Student: Which surface of the target does the binder cover? The target is a HEAT repeat domain-containing protein from Cyanophyceae, possibly just one domain of it, and the binder is a nanobody.

Target: MSLGNLGDVRAKELLLQALESEETVMQQAAIAAIGEIRAVDAIDEILRFANSEDWLVRQRLAQALGNFNTEKSISALKFLAKDAQPQVREAALFSLNLIEQDN

Starting nanobody: QVQLQESGGGLVQPGGSLRLSCAASGSISNFDSLGWYRQDPGKGRELVALIVDEDVAFYAGSVKGRFTISRDNAKNTVYLEMSSLKPEDTAVYYCNAGRLITRTRGIDFWGQGTQVTVSS

Folding the sequences together gives this model.
Amino acid sequence: MSLGNLGDVRAKELLLQALESEETVMQQAAIAAIGEIRAVDAIDEILRFANSEDWLVRQRLAQALGNFNTEKSISALKFLAKDAQPQVREAALFSLNLIEQDN
Amino acid sequence: QVQLQESGGGLVQPGGSLRLSCAASGSISNFDSLGWYRQDPGKGRELVALIVDEDVAFYAGSVKGRFTISRDNAKNTVYLEMSSLKPEDTAVYYCNAGRLITRTRGIDFWGQGTQVTVSS
Repeated sequence: MSLGNLGDVRAKELLLQALESEETVMQQAAIAAIGEIRAVDAIDEILRFANSEDWLVRQRLAQALGNFNTEKSISALKFLAKDAQPQVREAALFSLNLIEQDN
Repeated sequence: QVQLQESGGGLVQPGGSLRLSCAASGSISNFDSLGWYRQDPGKGRELVALIVDEDVAFYAGSVKGRFTISRDNAKNTVYLEMSSLKPEDTAVYYCNAGRLITRTRGIDFWGQGTQVTVSS
């Protein structure tokens, strides 16, 4: 096992703990990092943020979901593409486009 | 061009139930999203429930567990079953259908709305 694998396990535990924070900045950072490391097993944990009252959290979710090519991520992005906030809609549509181009 | 017509609104007591219907003038099977929004006077429209693709539903937190969205493609109709209604659910309810034209742009169609009033 490489040192990177040990760092990934500890980093994922910290990211999951950060999702439970009441501070939306921590939620945003955790969502973004989960997307960057492509932690597909964490998709269910971040999907609940599609209903966050903080549009920046919803935007980060839309961006992060673009790193996954699953039915759950695509459906959530279609939902976020209908968001009241234009920045969330733009991120969702961009992520949908990224997923389709990789296929 | 699709036209949407809502029906089923009205006055109901708290704890009661209503079924809203949205009839489309054409096929609903080609839309990427179908949904219900609501609006209080002086406020923006709030998403209540949305079907994405054929059958994936999302709900606002305030209505989850109480409202159910569904569709009948043969009748070109979208439904909102509302139960355990609260005074806070009082609003004009609008039907929406969305279609992505490009990967970065979509078109929305809206109904004219139906009033739901929850009052004792």

Tutor: It covers a helical patch that includes the target's S75, A76, K78, F79, K82 and N97, a mix of nonpolar surface, polar groups and positive charge. Nanobody residues are numbered straight along the chain, not by an antibody scheme. All the structures and binding changes here come from computation, with nothing measured at the bench.

Student: Each mutant is compared with the parent sequence, the best design up to that point. What does F58L in the binder's CDR2 do?

Tutor: Predicted binding is much weaker. The binder's F58 lies against the target's S75, A76 and F79, whereas the leucine mutant cannot be placed reliably on the target. Leucine is still hydrophobic, so the patch probably needs the broad, flat face of the ring.

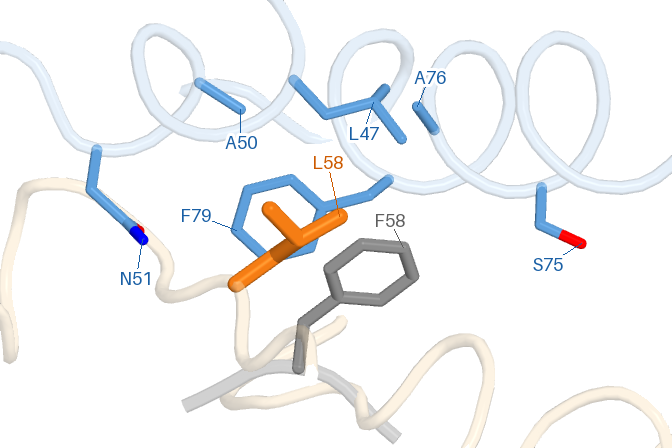
F58L near the target's S75, A76 and F79, with the old side chain gray, the new one orange and target residues blue. In every panel, a dashed line is a polar contact in that particular model; a bond that most other predictions lack is treated as absent in the text.

Student: What about N96F, at the base of CDR3?

Tutor: It is computed to be highly unfavorable. The binder's N96 hydrogen-bonds to the target's K82. Phenylalanine is bulkier and has no oxygen to accept that bond, which may be why no convincing binding mode emerges.

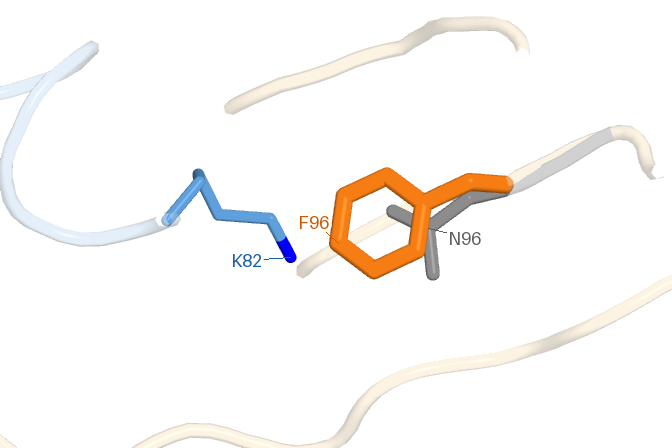
N96F beside the target's K82, with the mutant laid onto the parent's pose.

Student: And S33G in CDR1 together with D108E in CDR3?

Tutor: The pair is expected to reduce affinity. In the parent, S33 only grazes the target's K82, while D108 forms a salt bridge with it. The mutant's placement is uncertain. Glutamate keeps the charge but reaches farther, and glycine may loosen CDR1, so either could be responsible.

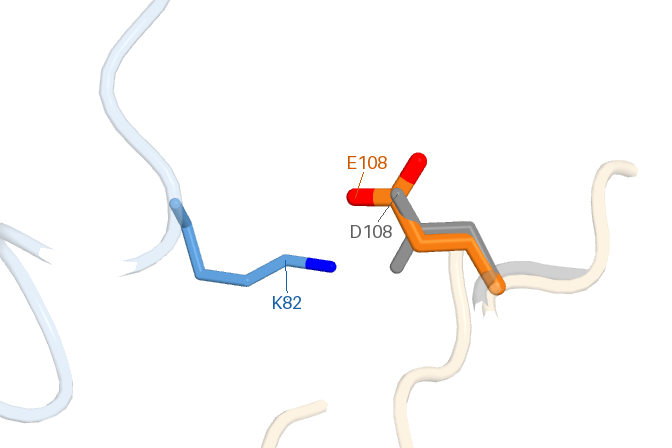
D108E and the target's K82, with the mutant overlaid on the parent's pose.

Student: How does Y59K in CDR2 fare?

Tutor: Its predicted binding is weaker. The binder's Y59 makes only glancing contact with the target's N51, yet the lysine mutant has no dependable pose. So slight a contact does not explain the result.

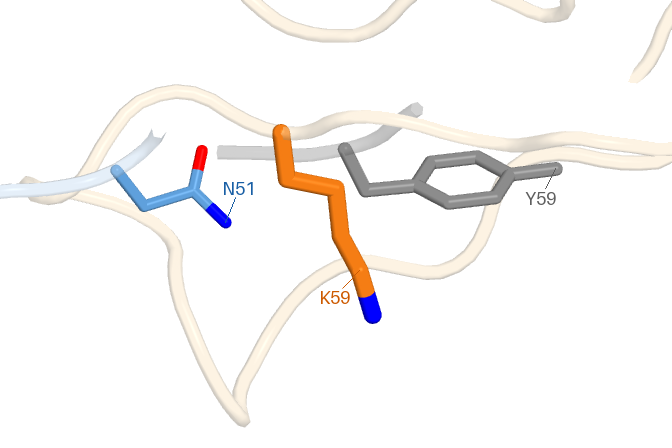
Y59K near the target's N51.

Student: What if that position takes a small polar residue, with Y59S?

Tutor: This too is computed to be unfavorable. Serine replaces the ring that brushes the target's N51, and the complex again becomes uncertain. Since serine is neutral, added charge cannot account for both results. The tyrosine may instead support the nanobody's own structure beside F58.

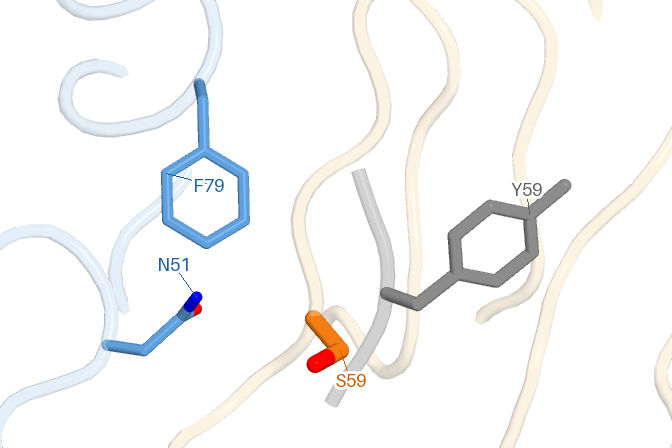
Y59S with the target's N51 and F79.

Student: What happens with S33Q in CDR1?

Tutor: Affinity is expected to fall. The binder's S33 sits at the edge of the target's K82, and with glutamine there the docking is unresolved. Serine contributes little directly, so perhaps the longer side chain crowds its surroundings.

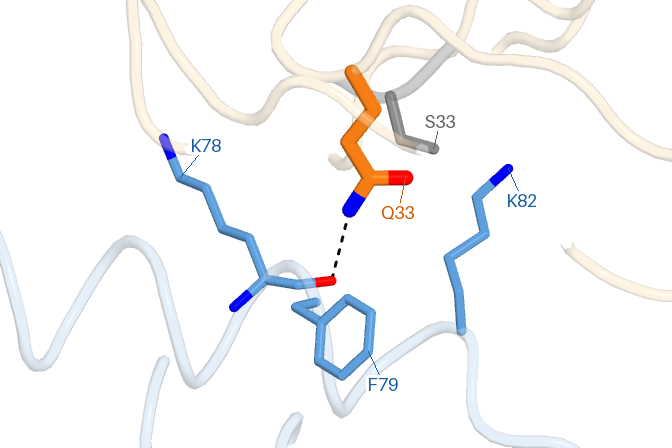
S33Q near the target's K78, F79 and K82.

Student: How about R103G in CDR3?

Tutor: Predicted binding is stronger. The binder's R103 rests against the target's N97, while glycine hardly reaches it, so new contacts do not explain the gain. Removing a long, charged side chain may relieve strain or let the loop turn more easily. R103G is carried forward into the parent sequence.

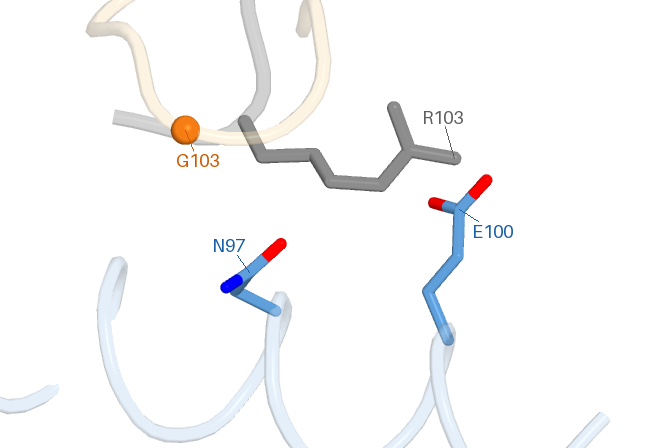
R103G beside the target's N97 and E100.

Student: And its neighbor, with T102S?

Tutor: Predicted binding is essentially unchanged. The binder's T102 hydrogen-bonds to the target's E100, whereas serine only skims E100 and N97. That bond apparently matters little, perhaps because water can satisfy the same groups. The parent keeps its threonine.

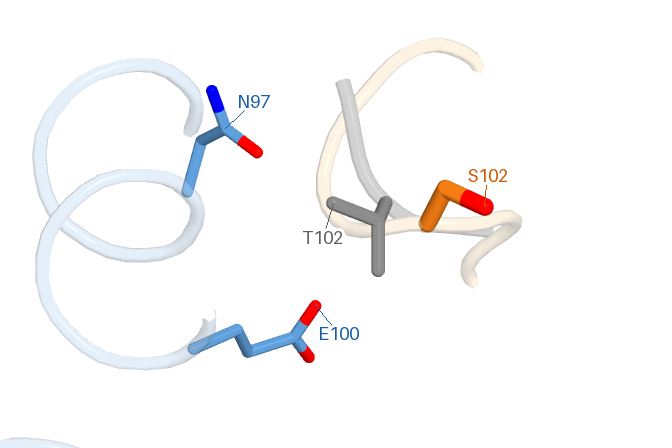
T102S with the target's N97 and E100.

Student: What does Y59Q do in this parent?

Tutor: It is expected to reduce affinity sharply. Once more, the only target contact at stake is a faint one with N51, and the mutant cannot be positioned with confidence. Three different replacements for the ring fit the idea of a structural role, though they do not prove it.

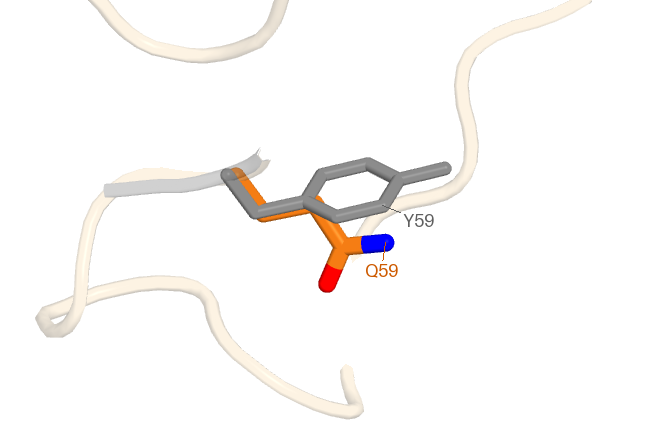
Y59Q, with the mutant laid onto the parent's pose and no target residue close enough to be drawn.

Student: What about combining D53S in CDR2 with R105K in CDR3?

Tutor: Together they are computed to be unfavorable. In this parent, D53 hydrogen-bonds to the target's S75 and both leans on and forms a salt bridge with K78. The binder's R105 lies near a like charge, the target's R89. Serine gives up the negative charge, while lysine keeps the positive one. The missing salt bridge is a plausible cause, but the mutant's pose is unclear and the two effects cannot be separated.

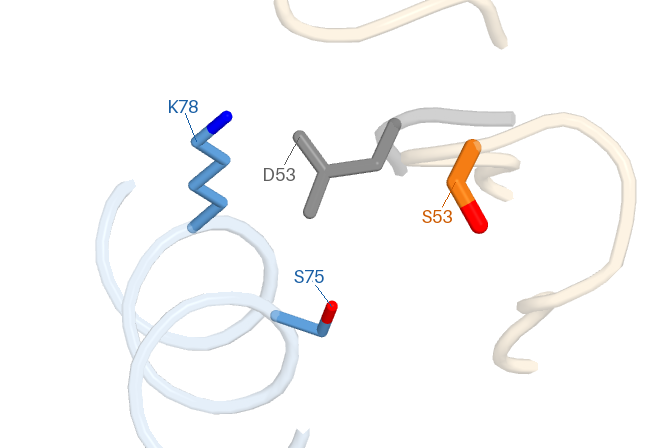
D53S near the target's S75 and K78.

Student: How does L100E in the binder's CDR3 turn out?

Tutor: Far weaker binding is predicted. The binder's L100 nestles against the target's K78, and the glutamate mutant finds no well-defined position. An acid might seem a natural partner, but lysine also has a long hydrocarbon stem. Leucine probably covers that stem, in a spot poorly suited to a charge.

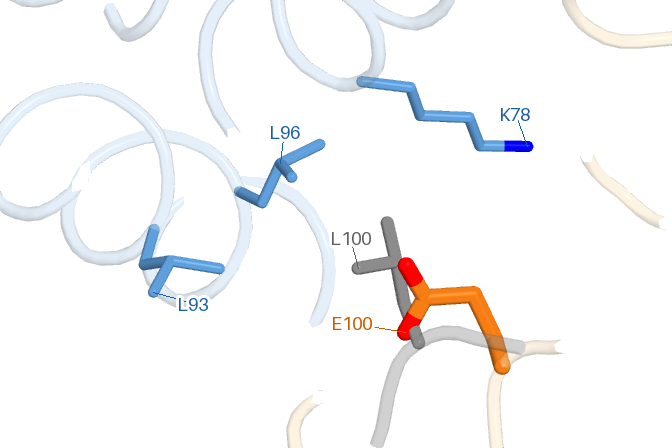
L100E among the target's K78, L93 and L96.

Student: And D108S in CDR3?

Tutor: That mutation is computed to be very unfavorable. Serine cannot reproduce the salt bridge between the binder's D108 and the target's K82, and no trustworthy pose is found. With only one residue changed, this is more direct evidence that the aspartate matters, most likely through its charge.

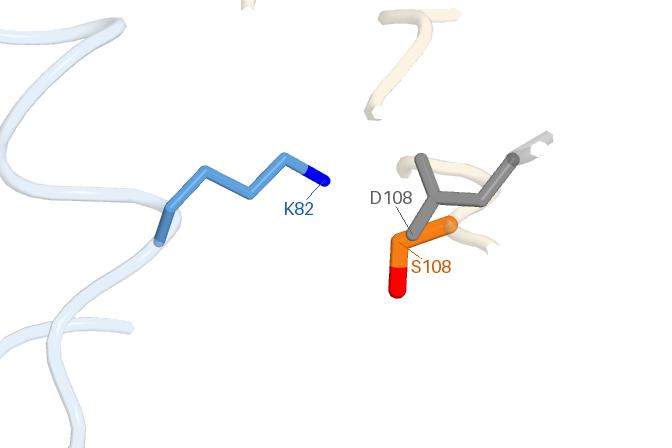
D108S beside the target's K82.

Student: What comes of G98F with T104R, both in CDR3?

Tutor: They are expected to enhance affinity greatly. The binder's G98 scarcely meets the target's K82, but F98 presses against it. Likewise, T104 just brushes the target's L93, while R104 stretches across L93, F94 and N97. Elsewhere, the binder's L100 gains contact with the target's L96, and three CDR2 packing contacts go: V52 with F79, D53 with K78, and V56 with S75.

Both larger side chains seem to fill unused space, the ring along a lysine and the arginine's long stem over nonpolar residues. Neither can be credited alone, and both join the parent sequence.

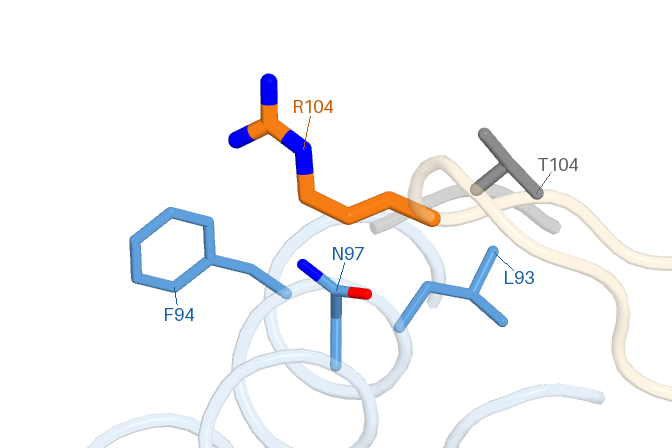
T104R with the target's L93, F94 and N97, showing the old binder laid onto the new pose.

Student: What about D32Y in CDR1 along with R104L in CDR3?

Tutor: Predicted binding becomes much weaker. In this parent, D32 lies against the target's K78 and forms a salt bridge with it, and R104 covers L93, F94 and N97. Tyrosine removes the acid, while leucine is shorter than arginine and lacks its polar tip. The mutant has no clear docking arrangement, and either change, or both, could be the cause.

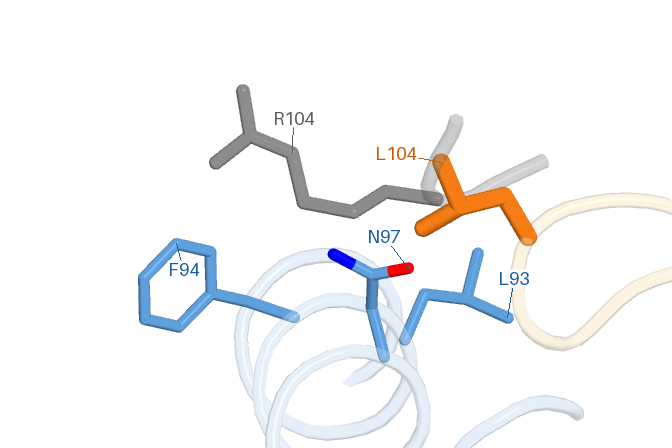
R104L near the target's L93, F94 and N97.

Student: How does S33Q behave in the current parent?

Tutor: It is computed to be strongly unfavorable. The binder's S33 still has only marginal contact with the target's K82, and the glutamine mutant again resists placement. Seeing the same direction in two backgrounds suggests limited room here, although the contacts alone do not establish that.

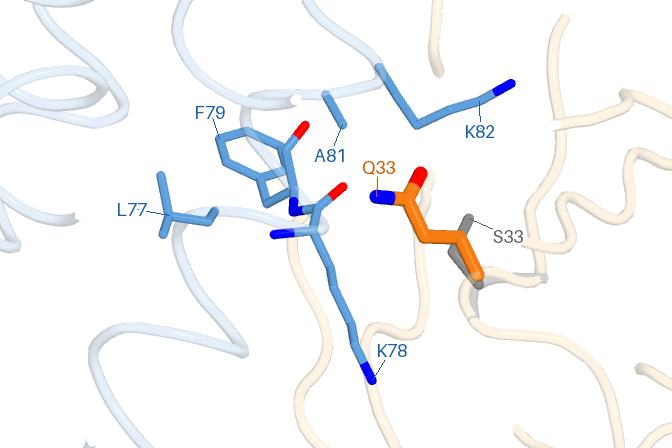
S33Q near the target's K78, F79 and K82, with the mutant superimposed on the parent's pose.

Student: And V52N in CDR2?

Tutor: A large drop in affinity is expected. The binder's V52 fits against the target's S75 and K78. Asparagine is similar in size, but the mutant's pose is left in doubt. Its amide may be stranded without hydrogen-bond partners where valine offers a snug nonpolar surface.

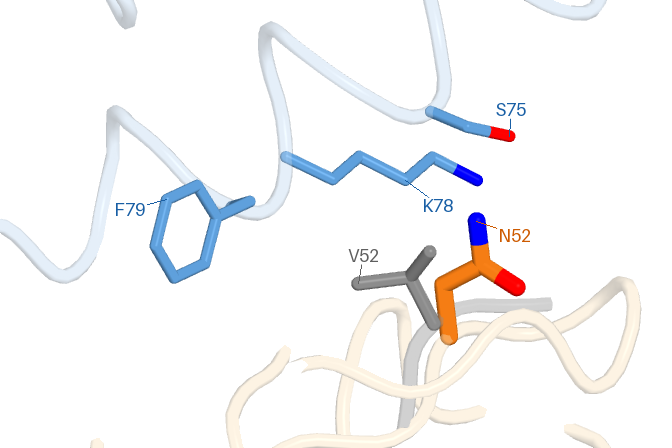
V52N with the target's S75, K78 and F79, the mutant shown on the parent's pose.

Student: What does L50I in the binder's CDR2 change?

Tutor: Predicted binding stays about the same. Leucine and isoleucine both sit against the target's F79 and K82, and the binder's V52 regains contact with F79. The site seems to accept either branching pattern in a hydrophobic side chain of this size. The parent retains leucine.

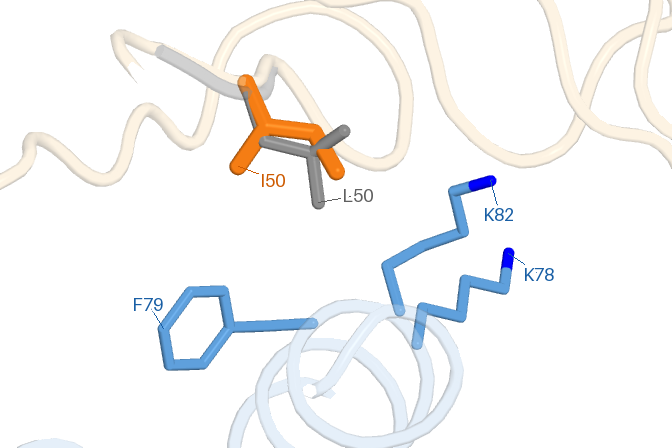
L50I beside the target's K78, F79 and K82.

Student: What about D53G, also in CDR2?

Tutor: It is expected to reduce affinity substantially. The binder's D53 hydrogen-bonds to the target's S75 and forms a salt bridge with K78, whereas glycine holds no consistent contact. The binder's V52 picks up the target's F79, evidently without compensating. Like the earlier mutant containing D53S, this points to the value of the carboxylate, though glycine could also loosen the loop.

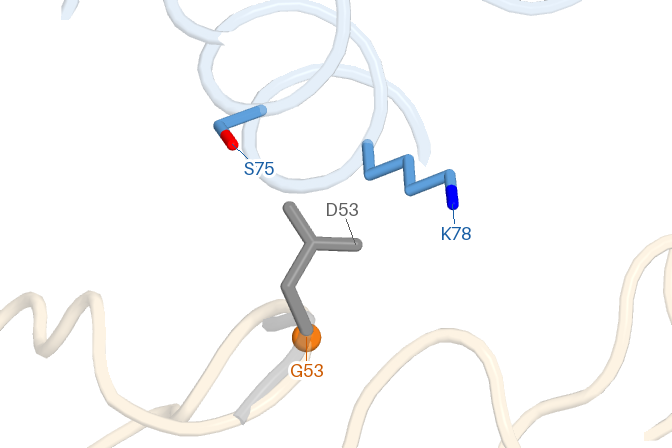
D53G near the target's S75 and K78.

Student: Which design is best overall?

Tutor: The one carrying G98F, R103G and T104R. Its predicted binding is much stronger than the starting nanobody's, though confidence in the modelled interface is only moderate.

Final nanobody: QVQLQESGGGLVQPGGSLRLSCAASGSISNFDSLGWYRQDPGKGRELVALIVDEDVAFYAGSVKGRFTISRDNAKNTVYLEMSSLKPEDTAVYYCNAFRLITGRRGIDFWGQGTQVTVSS

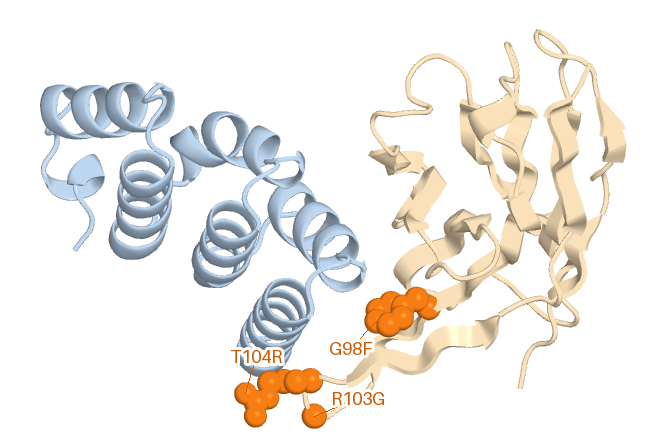
The whole final complex, with the target pale blue, the binder pale orange and the side chains that differ from the start as orange spheres.

Student: So what does this target want from a binder?

Tutor: The predictions favor surrounding its two lysines with both polar and nonpolar partners. The target's K78 pairs with the binder's D32 and D53, the latter also bonding to S75. The target's K82 takes a salt bridge from D108 and a hydrogen bond from N96, with F98 alongside.

They also favor an aromatic ring at binder position 58 against the target's F79, leucine or isoleucine at 50, and nonpolar V52 against the target's S75 and K78. In CDR3, the binder's L100 meets the target's L96, glycine is preferred to arginine at 103, and R104 spans the target's L93, F94 and N97. The support for F98 and R104 is joint, and D32 is never changed alone.

The changes to avoid, on these predictions, are stripping the acids from binder positions 53 and 108, swapping N96 for phenylalanine, shrinking F58, and putting polar or charged groups at 52 or 100. The binder's S33 and Y59 are also best kept, even though they make so little contact with the target.